Interviewer: The target is a Roadblock/LAMTOR2 domain-containing protein from Parapedobacter.

Its sequence: MKNQDDMKAFLENINELVFVVCEANGGAFTAIEGNLGLIAMGDSEESLHTAIREQVNTFFKGKFSGIVRVRTFTDTVLSITPRP

The starting minibinder: SDAVERRLLEALELILGGNGDPRQVIAIVFALIETRLDRNDVDLLEEYRRQKREVLRENAGRPRLTPEAKERLRRIYRQALRDVREARRRRRQ

This is the structural model for those sequences.
């Protein structure tokens, strides 16, 4: 089956991509799209979002239309000590 | 396809190669699994959610994932890729 015909069928059926973000030491980000295996990297949230757009546009040759959901996982640690 | 699965396995190694907090690493791996699952396949979704809880419990309080825990996550992820492939095969009959 031709890649062009496969991509057209994919684009007609898929309007949402999900990237999951992991943060490396030093604040760098890696985003992974779980269905296609697209990988984007950035050293800030802004540069990561730019890299994501570039990966999507490169993979779909500018033909993707829809949303990209960027999921992050964060913790906040609160220390609780007994009152005297 | 083989190319997609190869890219996903490479992505898994990037995630596991860091020194990230075990809870975050586990959450990321299972989020990648759930992204591939059919959201209407309730039994399969619940199976991987159950496995996520088990892995979280086993690693509670640890500052880093051990090599053994990483290998367990690799096995779970590879099984998830097989489960997705099998589920997609059943839909084509």
């Amino acid at each position: 089956m031709k890649n062009q015909d496969d991509m057209k069928a994919f684009l007609e059926n898929i309007n949402e991509l999900v990237f999951v973000v992991c943060e490396a030491n030093g604040g760098a980000f890696t985003a992974i799209e779980g269905n296609l295996g697209l990988i984007a990297m950035g050293d800030s949230e802004e540069s990561l979002h730019t890299a994501i757009r570039e990966q999507v546009n490169t993979f779909f040759k500018g033909k993707f239309s829809g949303i990209v959901r960027v999921r992050t996982f964060t913790d906040t640690v609160l220390s609780i000590t007994p009152r005297p | 396809s083989d190319a997609v699965e190869r890219r996903l396995l490479e992505a898994l190694e990037l995630i596991l190669g860091g020194n990230g907090d075990p809870r975050q690493v586990i959450a990321i791996v299972f989020a990648l699994i759930e992204t591939r699952l059919d959201r209407n396949d309730v039994d399969l979704l619940e199976e991987y959610r159950r496995q996520k809880r088990e892995v979280l419990r086993e690693n509670a309080g640890r500052p880093r994932l051990t090599p053994e825990a990483k290998e367990r996550l690799r096995r779970i992820y590879r099984q998830a890729l097989r489960d997705v492939r099998e589920a997609r095969r059943r839909r084509r009959q």

Designer: All structures and binding changes here are computed predictions, not laboratory measurements.

Interviewer: The first step makes the substitutions L8V and L32Y in the binder. What happens?

Designer: The pair is predicted to weaken binding, so the start remains the working design. Binder L8 lies against target G34 and G37, and binder L32 against target V20 and I32. The variant cannot be placed reliably. Valine may reach too little or tyrosine crowd the surface, but their effects can't be separated.

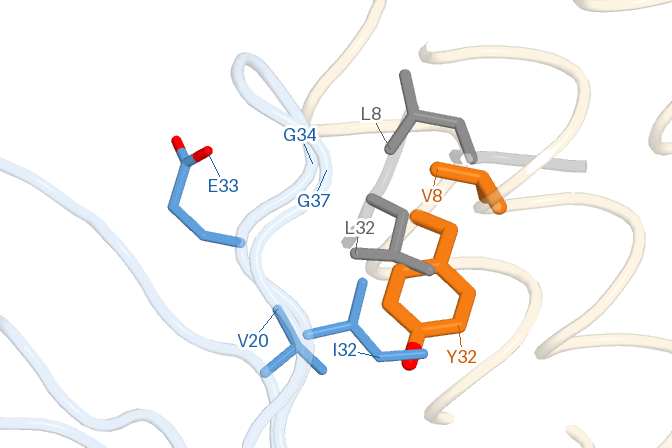
L8V and L32Y near target V20, I32, G34 and G37, with old side chains gray, new ones orange and target residues blue. Here and below, any dashes link polar atoms that lie close in one sampled model; some don't hold up in repeat predictions, and the text doesn't count them.

Interviewer: What about A31D with T35Q?

Designer: Predicted affinity is far higher, and this becomes the working design. Binder A31 touches only target F73, whereas aspartate also reaches V20 and forms a salt bridge with R71. Glutamine keeps threonine's contact with target G34, hydrogen-bonds to its backbone and reaches V18. Elsewhere, binder R23 pairs with target D75, while binder R36 loses its bond to G34. Both new side chains find suitable polar partners, so both may contribute.

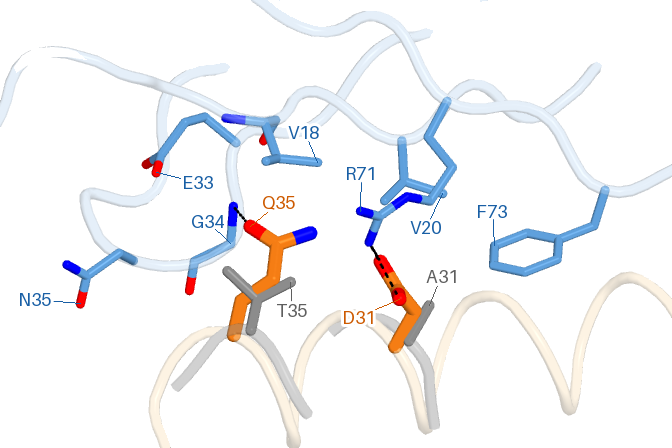
A31D and T35Q with target V18, V20, G34, R71 and F73.

Interviewer: And I28L with R92S?

Designer: That is a far poorer predicted binder, and neither substitution stays. Binder I28 sits on target V20, C22 and F73, while binder R92 has no lasting contact. The variant's position is uncertain, but I suspect leucine's different branching fits that hydrophobic patch badly.

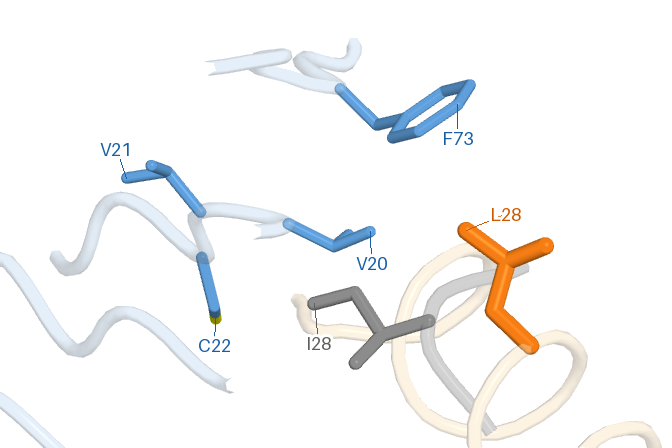
I28L beside target V20, C22 and F73.

Interviewer: How do L8K and I28V fare?

Designer: The predicted effect is strongly negative, so both are dropped. Valine keeps isoleucine's target partners, but lysine leaves target G34 and G37 for N35. Binder R7 and Q35 also lose hydrogen bonds to those glycines. Glycines leave the backbone exposed for close packing, which a charged, flexible lysine may do less well than leucine.

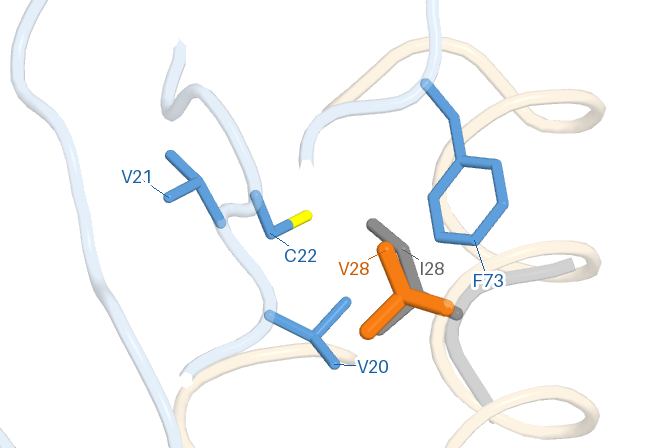
I28V against target V20, C22 and F73.

Interviewer: Suppose I28V comes with Q35M?

Designer: It is predicted to bind far worse, leaving the working design unchanged. No dependable arrangement emerges, so the new contacts are unknown. Methionine cannot donate glutamine's side-chain hydrogen bond to target G34, which is one possible cause.

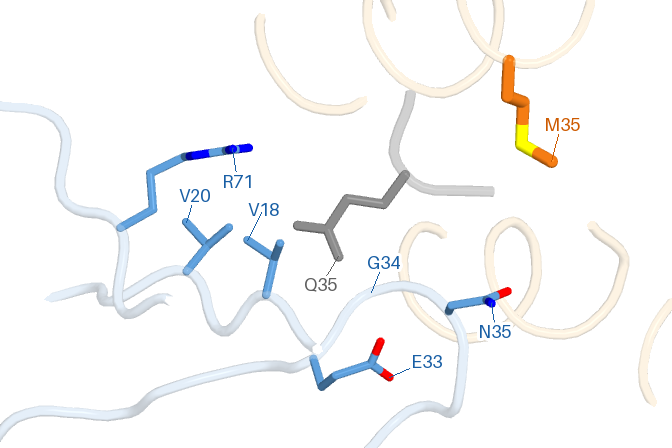
Q35M, laid onto the earlier design's pose, near target V18, G34 and N35.

Interviewer: What do Q35D and R36I do?

Designer: They are predicted to weaken binding greatly and are discarded. Binder Q35 and R36 hydrogen-bond to the target backbone at G34 and N35, respectively. The variant has no trustworthy placement, but neither new side chain can donate a hydrogen bond, so those links are plausibly lost.

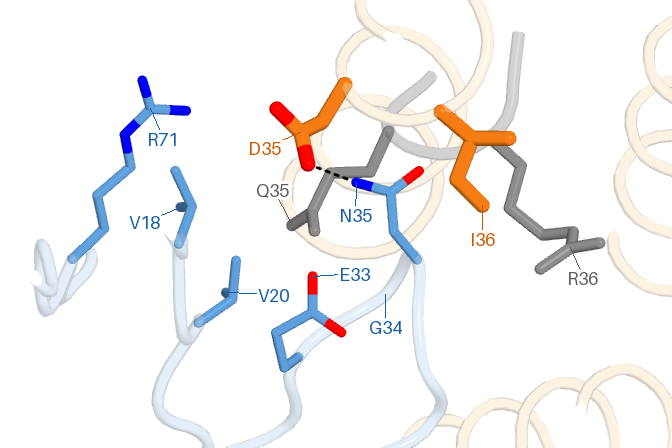
Q35D and R36I near target V18, G34 and N35.

Interviewer: How about A11S and Q24M?

Designer: Predicted affinity is lower, so the working design stands. Serine keeps alanine's contacts with target I32 and I39, but brings a hydroxyl to hydrophobic neighbours, which may be costly. Methionine gives up glutamine's hydrogen bond to the backbone of target F73 and lies along F73, T74 and D75. Either substitution could be responsible.

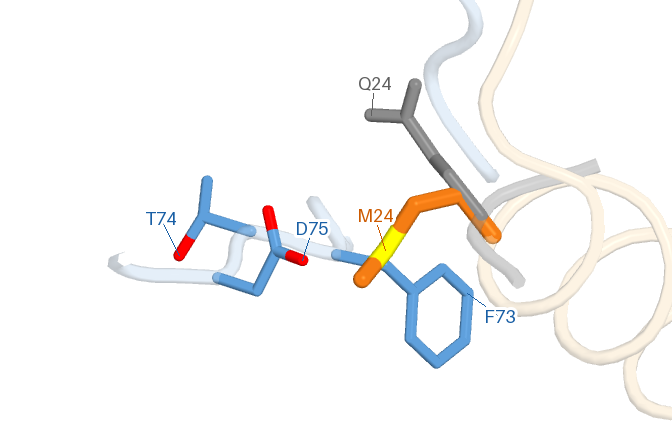
Q24M alongside target F73, T74 and D75.

Interviewer: And R7Q with A11M?

Designer: This variant is predicted to bind much worse and is set aside. Binder R7 hydrogen-bonds to the backbone of target L36 and G37, and binder A11 rests on target I32 and I39. Without a credible model of the complex, I can only suggest that glutamine is too short or methionine too bulky.

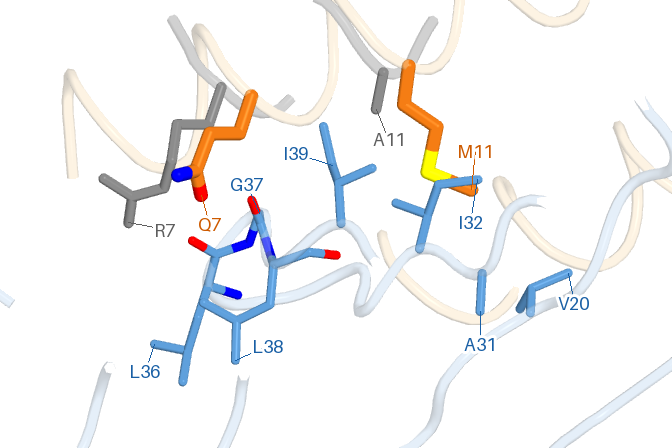
R7Q and A11M, laid onto the earlier design's pose, near target I32, L36, G37 and I39.

Interviewer: What comes of V4I and Q35R?

Designer: Predicted affinity is much lower, and neither is kept. Isoleucine touches target L36 as valine does. Arginine still meets target V18 but loses both the packing and the hydrogen bond at G34, and binder L32 comes off target V20. Arginine can donate hydrogen bonds, so its length or charge may be the difficulty.

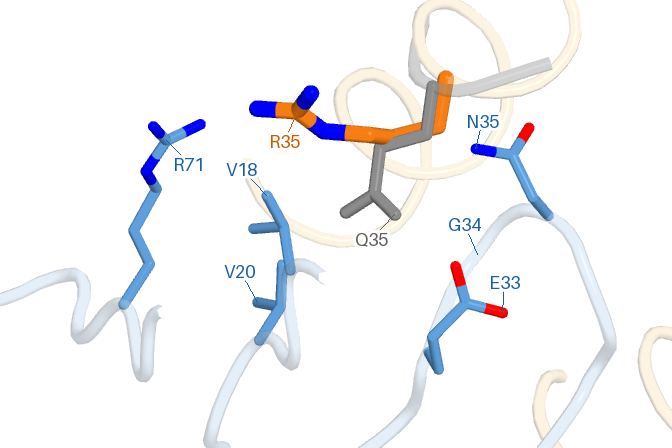
Q35R near target V18, V20 and G34.

Interviewer: What if A27E accompanies I28V?

Designer: The pair is predicted to strengthen binding and enters the working design. Glutamate touches target F73 as alanine does, and valine retains target V20, C22 and F73. Binder R36 regains its bond to target G34, while binder R88 loses one to target N35. These contacts don't clearly explain the gain. Valine is tolerated here, though, which points toward L8K and Q35M in the earlier losses.

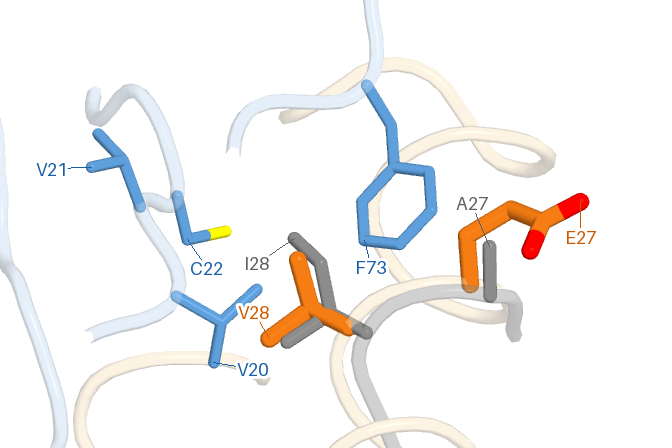
A27E and I28V with target V20, C22 and F73.

Interviewer: And D31A with Q35N?

Designer: The predicted effect is strongly negative, so the binder keeps D31 and Q35. Alanine still touches target V20 and F73 but forfeits the salt bridge with R71. Asparagine has glutamine's amide on a shorter stalk and only grazes target V18, V20, G34 and N35. Charge pairing and reach probably both matter.

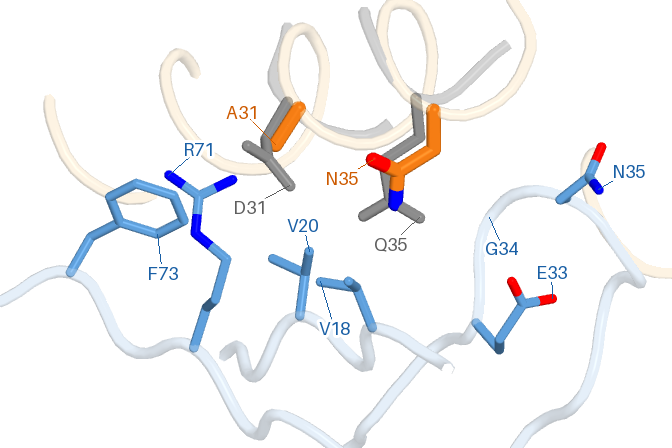
D31A and Q35N near target V18, G34, R71 and F73.

Interviewer: How does G20L do with Q35M?

Designer: It is a much poorer predicted binder and goes no further. Binder G20 skims target E23, while leucine finds no stable partner. Methionine lies against target V18, V20 and G34 without glutamine's hydrogen bonds, and binder Q24 and R36 lose bonds to the target backbone too. Packing alone seems insufficient at position 35, though leucine could also strain the binder's loop.

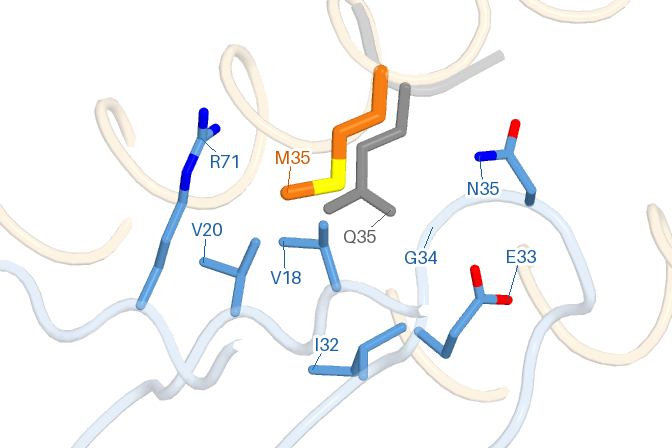
Q35M beside target V18, V20 and G34.

Interviewer: What about G20A and E27L?

Designer: This is predicted to bind better and becomes the working design. Alanine lightly brushes the target from C22 to N25. Leucine takes glutamate's place on target F73, and a nonpolar side chain may suit that aromatic ring better. Binder Q24 also gains contact with target C22 and loses its hydrogen bond to F73, so that bond appears dispensable. Neither substitution can take sole credit.

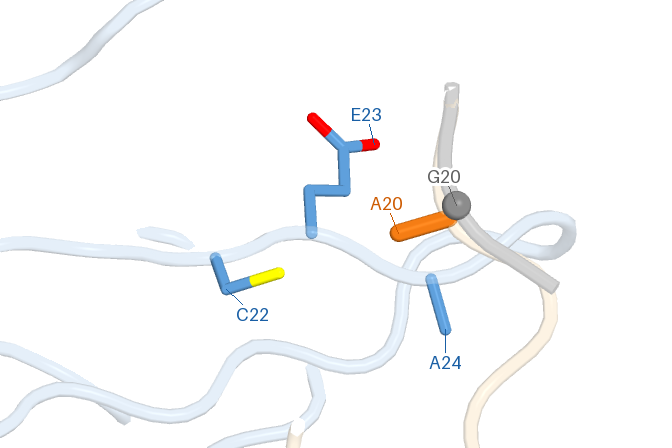
G20A near target C22, E23 and A24.

Interviewer: What happens with D21R and Q24D?

Designer: Predicted affinity is far lower, and both are rejected. Binder D21 sits near the like-charged target D75, and arginine turns that into a salt bridge. But aspartate at 24 loses glutamine's packing on target C22 and E23 and its bond to the E23 backbone. Binder N19 also loses its bond to target N25. Those losses may outweigh the new charge pair.

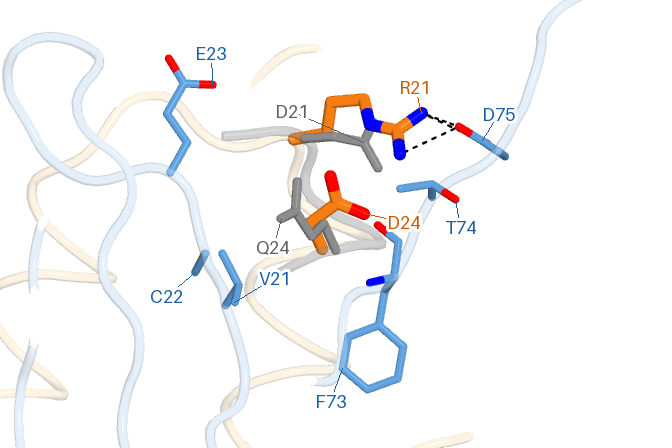
D21R and Q24D with target C22, E23, F73 and D75.

Interviewer: And L14I with D43E?

Designer: Predicted binding is about the same, so the working design stays. Binder L14 hardly reaches target I39 and M41, whereas isoleucine settles against them and T30. Neither acid at binder position 43 makes a persistent contact, and a hydrogen bond with target N25 shifts from binder N19 to G18. The extra packing brings no evident benefit.

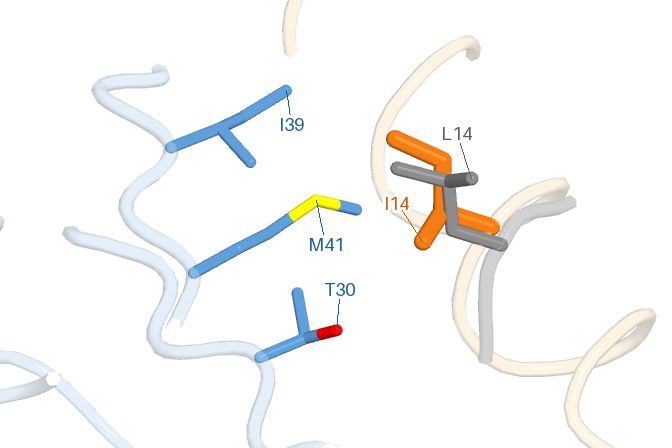
L14I against target T30, I39 and M41.

Interviewer: How do V4P and R36K turn out?

Designer: They are predicted to weaken binding and are not adopted. Proline preserves valine's contact with target L36. Arginine hydrogen-bonds to the backbone of target G34 and N35, which lysine only skims. Its single amine may be a poor replacement for arginine's broad guanidinium group, though proline could also disturb the first helix.

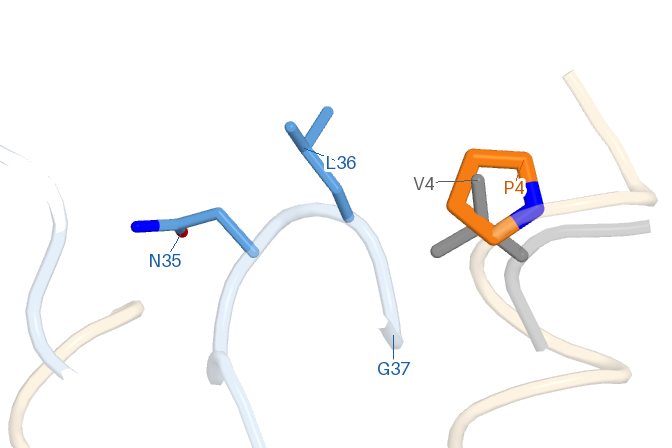
V4P beside target N35, L36 and G37.

Interviewer: Which design comes out best overall?

Designer: The one carrying G20A, A27L, I28V, A31D and T35Q relative to the start. It is predicted to bind far better, with a confidently modelled interface.

Its sequence: SDAVERRLLEALELILGGNADPRQVILVVFDLIEQRLDRNDVDLLEEYRRQKREVLRENAGRPRLTPEAKERLRRIYRQALRDVREARRRRRQ

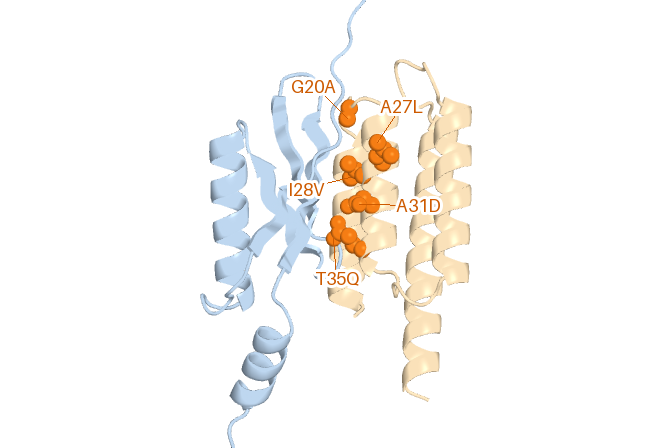
The final complex, with the target pale blue, the binder pale orange and side chains that differ from the start as orange spheres.

Interviewer: So what does this target want from a binder?

Designer: The predictions favor a fitted hydrophobic centre bordered by polar links, although paired substitutions make each position's role an inference. On the binder's second helix, they favor an acid at 31 for target R71, and glutamine at 35 and arginine at 36 for the target backbone at G34 and N35. Binder L27, a beta-branched residue at 28 and L32 cover target F73, C22, V20 and I32, while binder Q24 reaches the backbone of target E23.

On the first helix, they favor keeping V4, R7 and L8 against the target stretch from G34 to G37, with small A11 and hydrophobic I15 on target I32.

They argue against methionine, aspartate, arginine or asparagine at binder position 35, shorter side chains at 7, 24 or 36, charge at 8, and added bulk at 11 or 32. A new salt bridge or extra packing need not raise predicted affinity, especially when existing hydrogen bonds are lost along the way.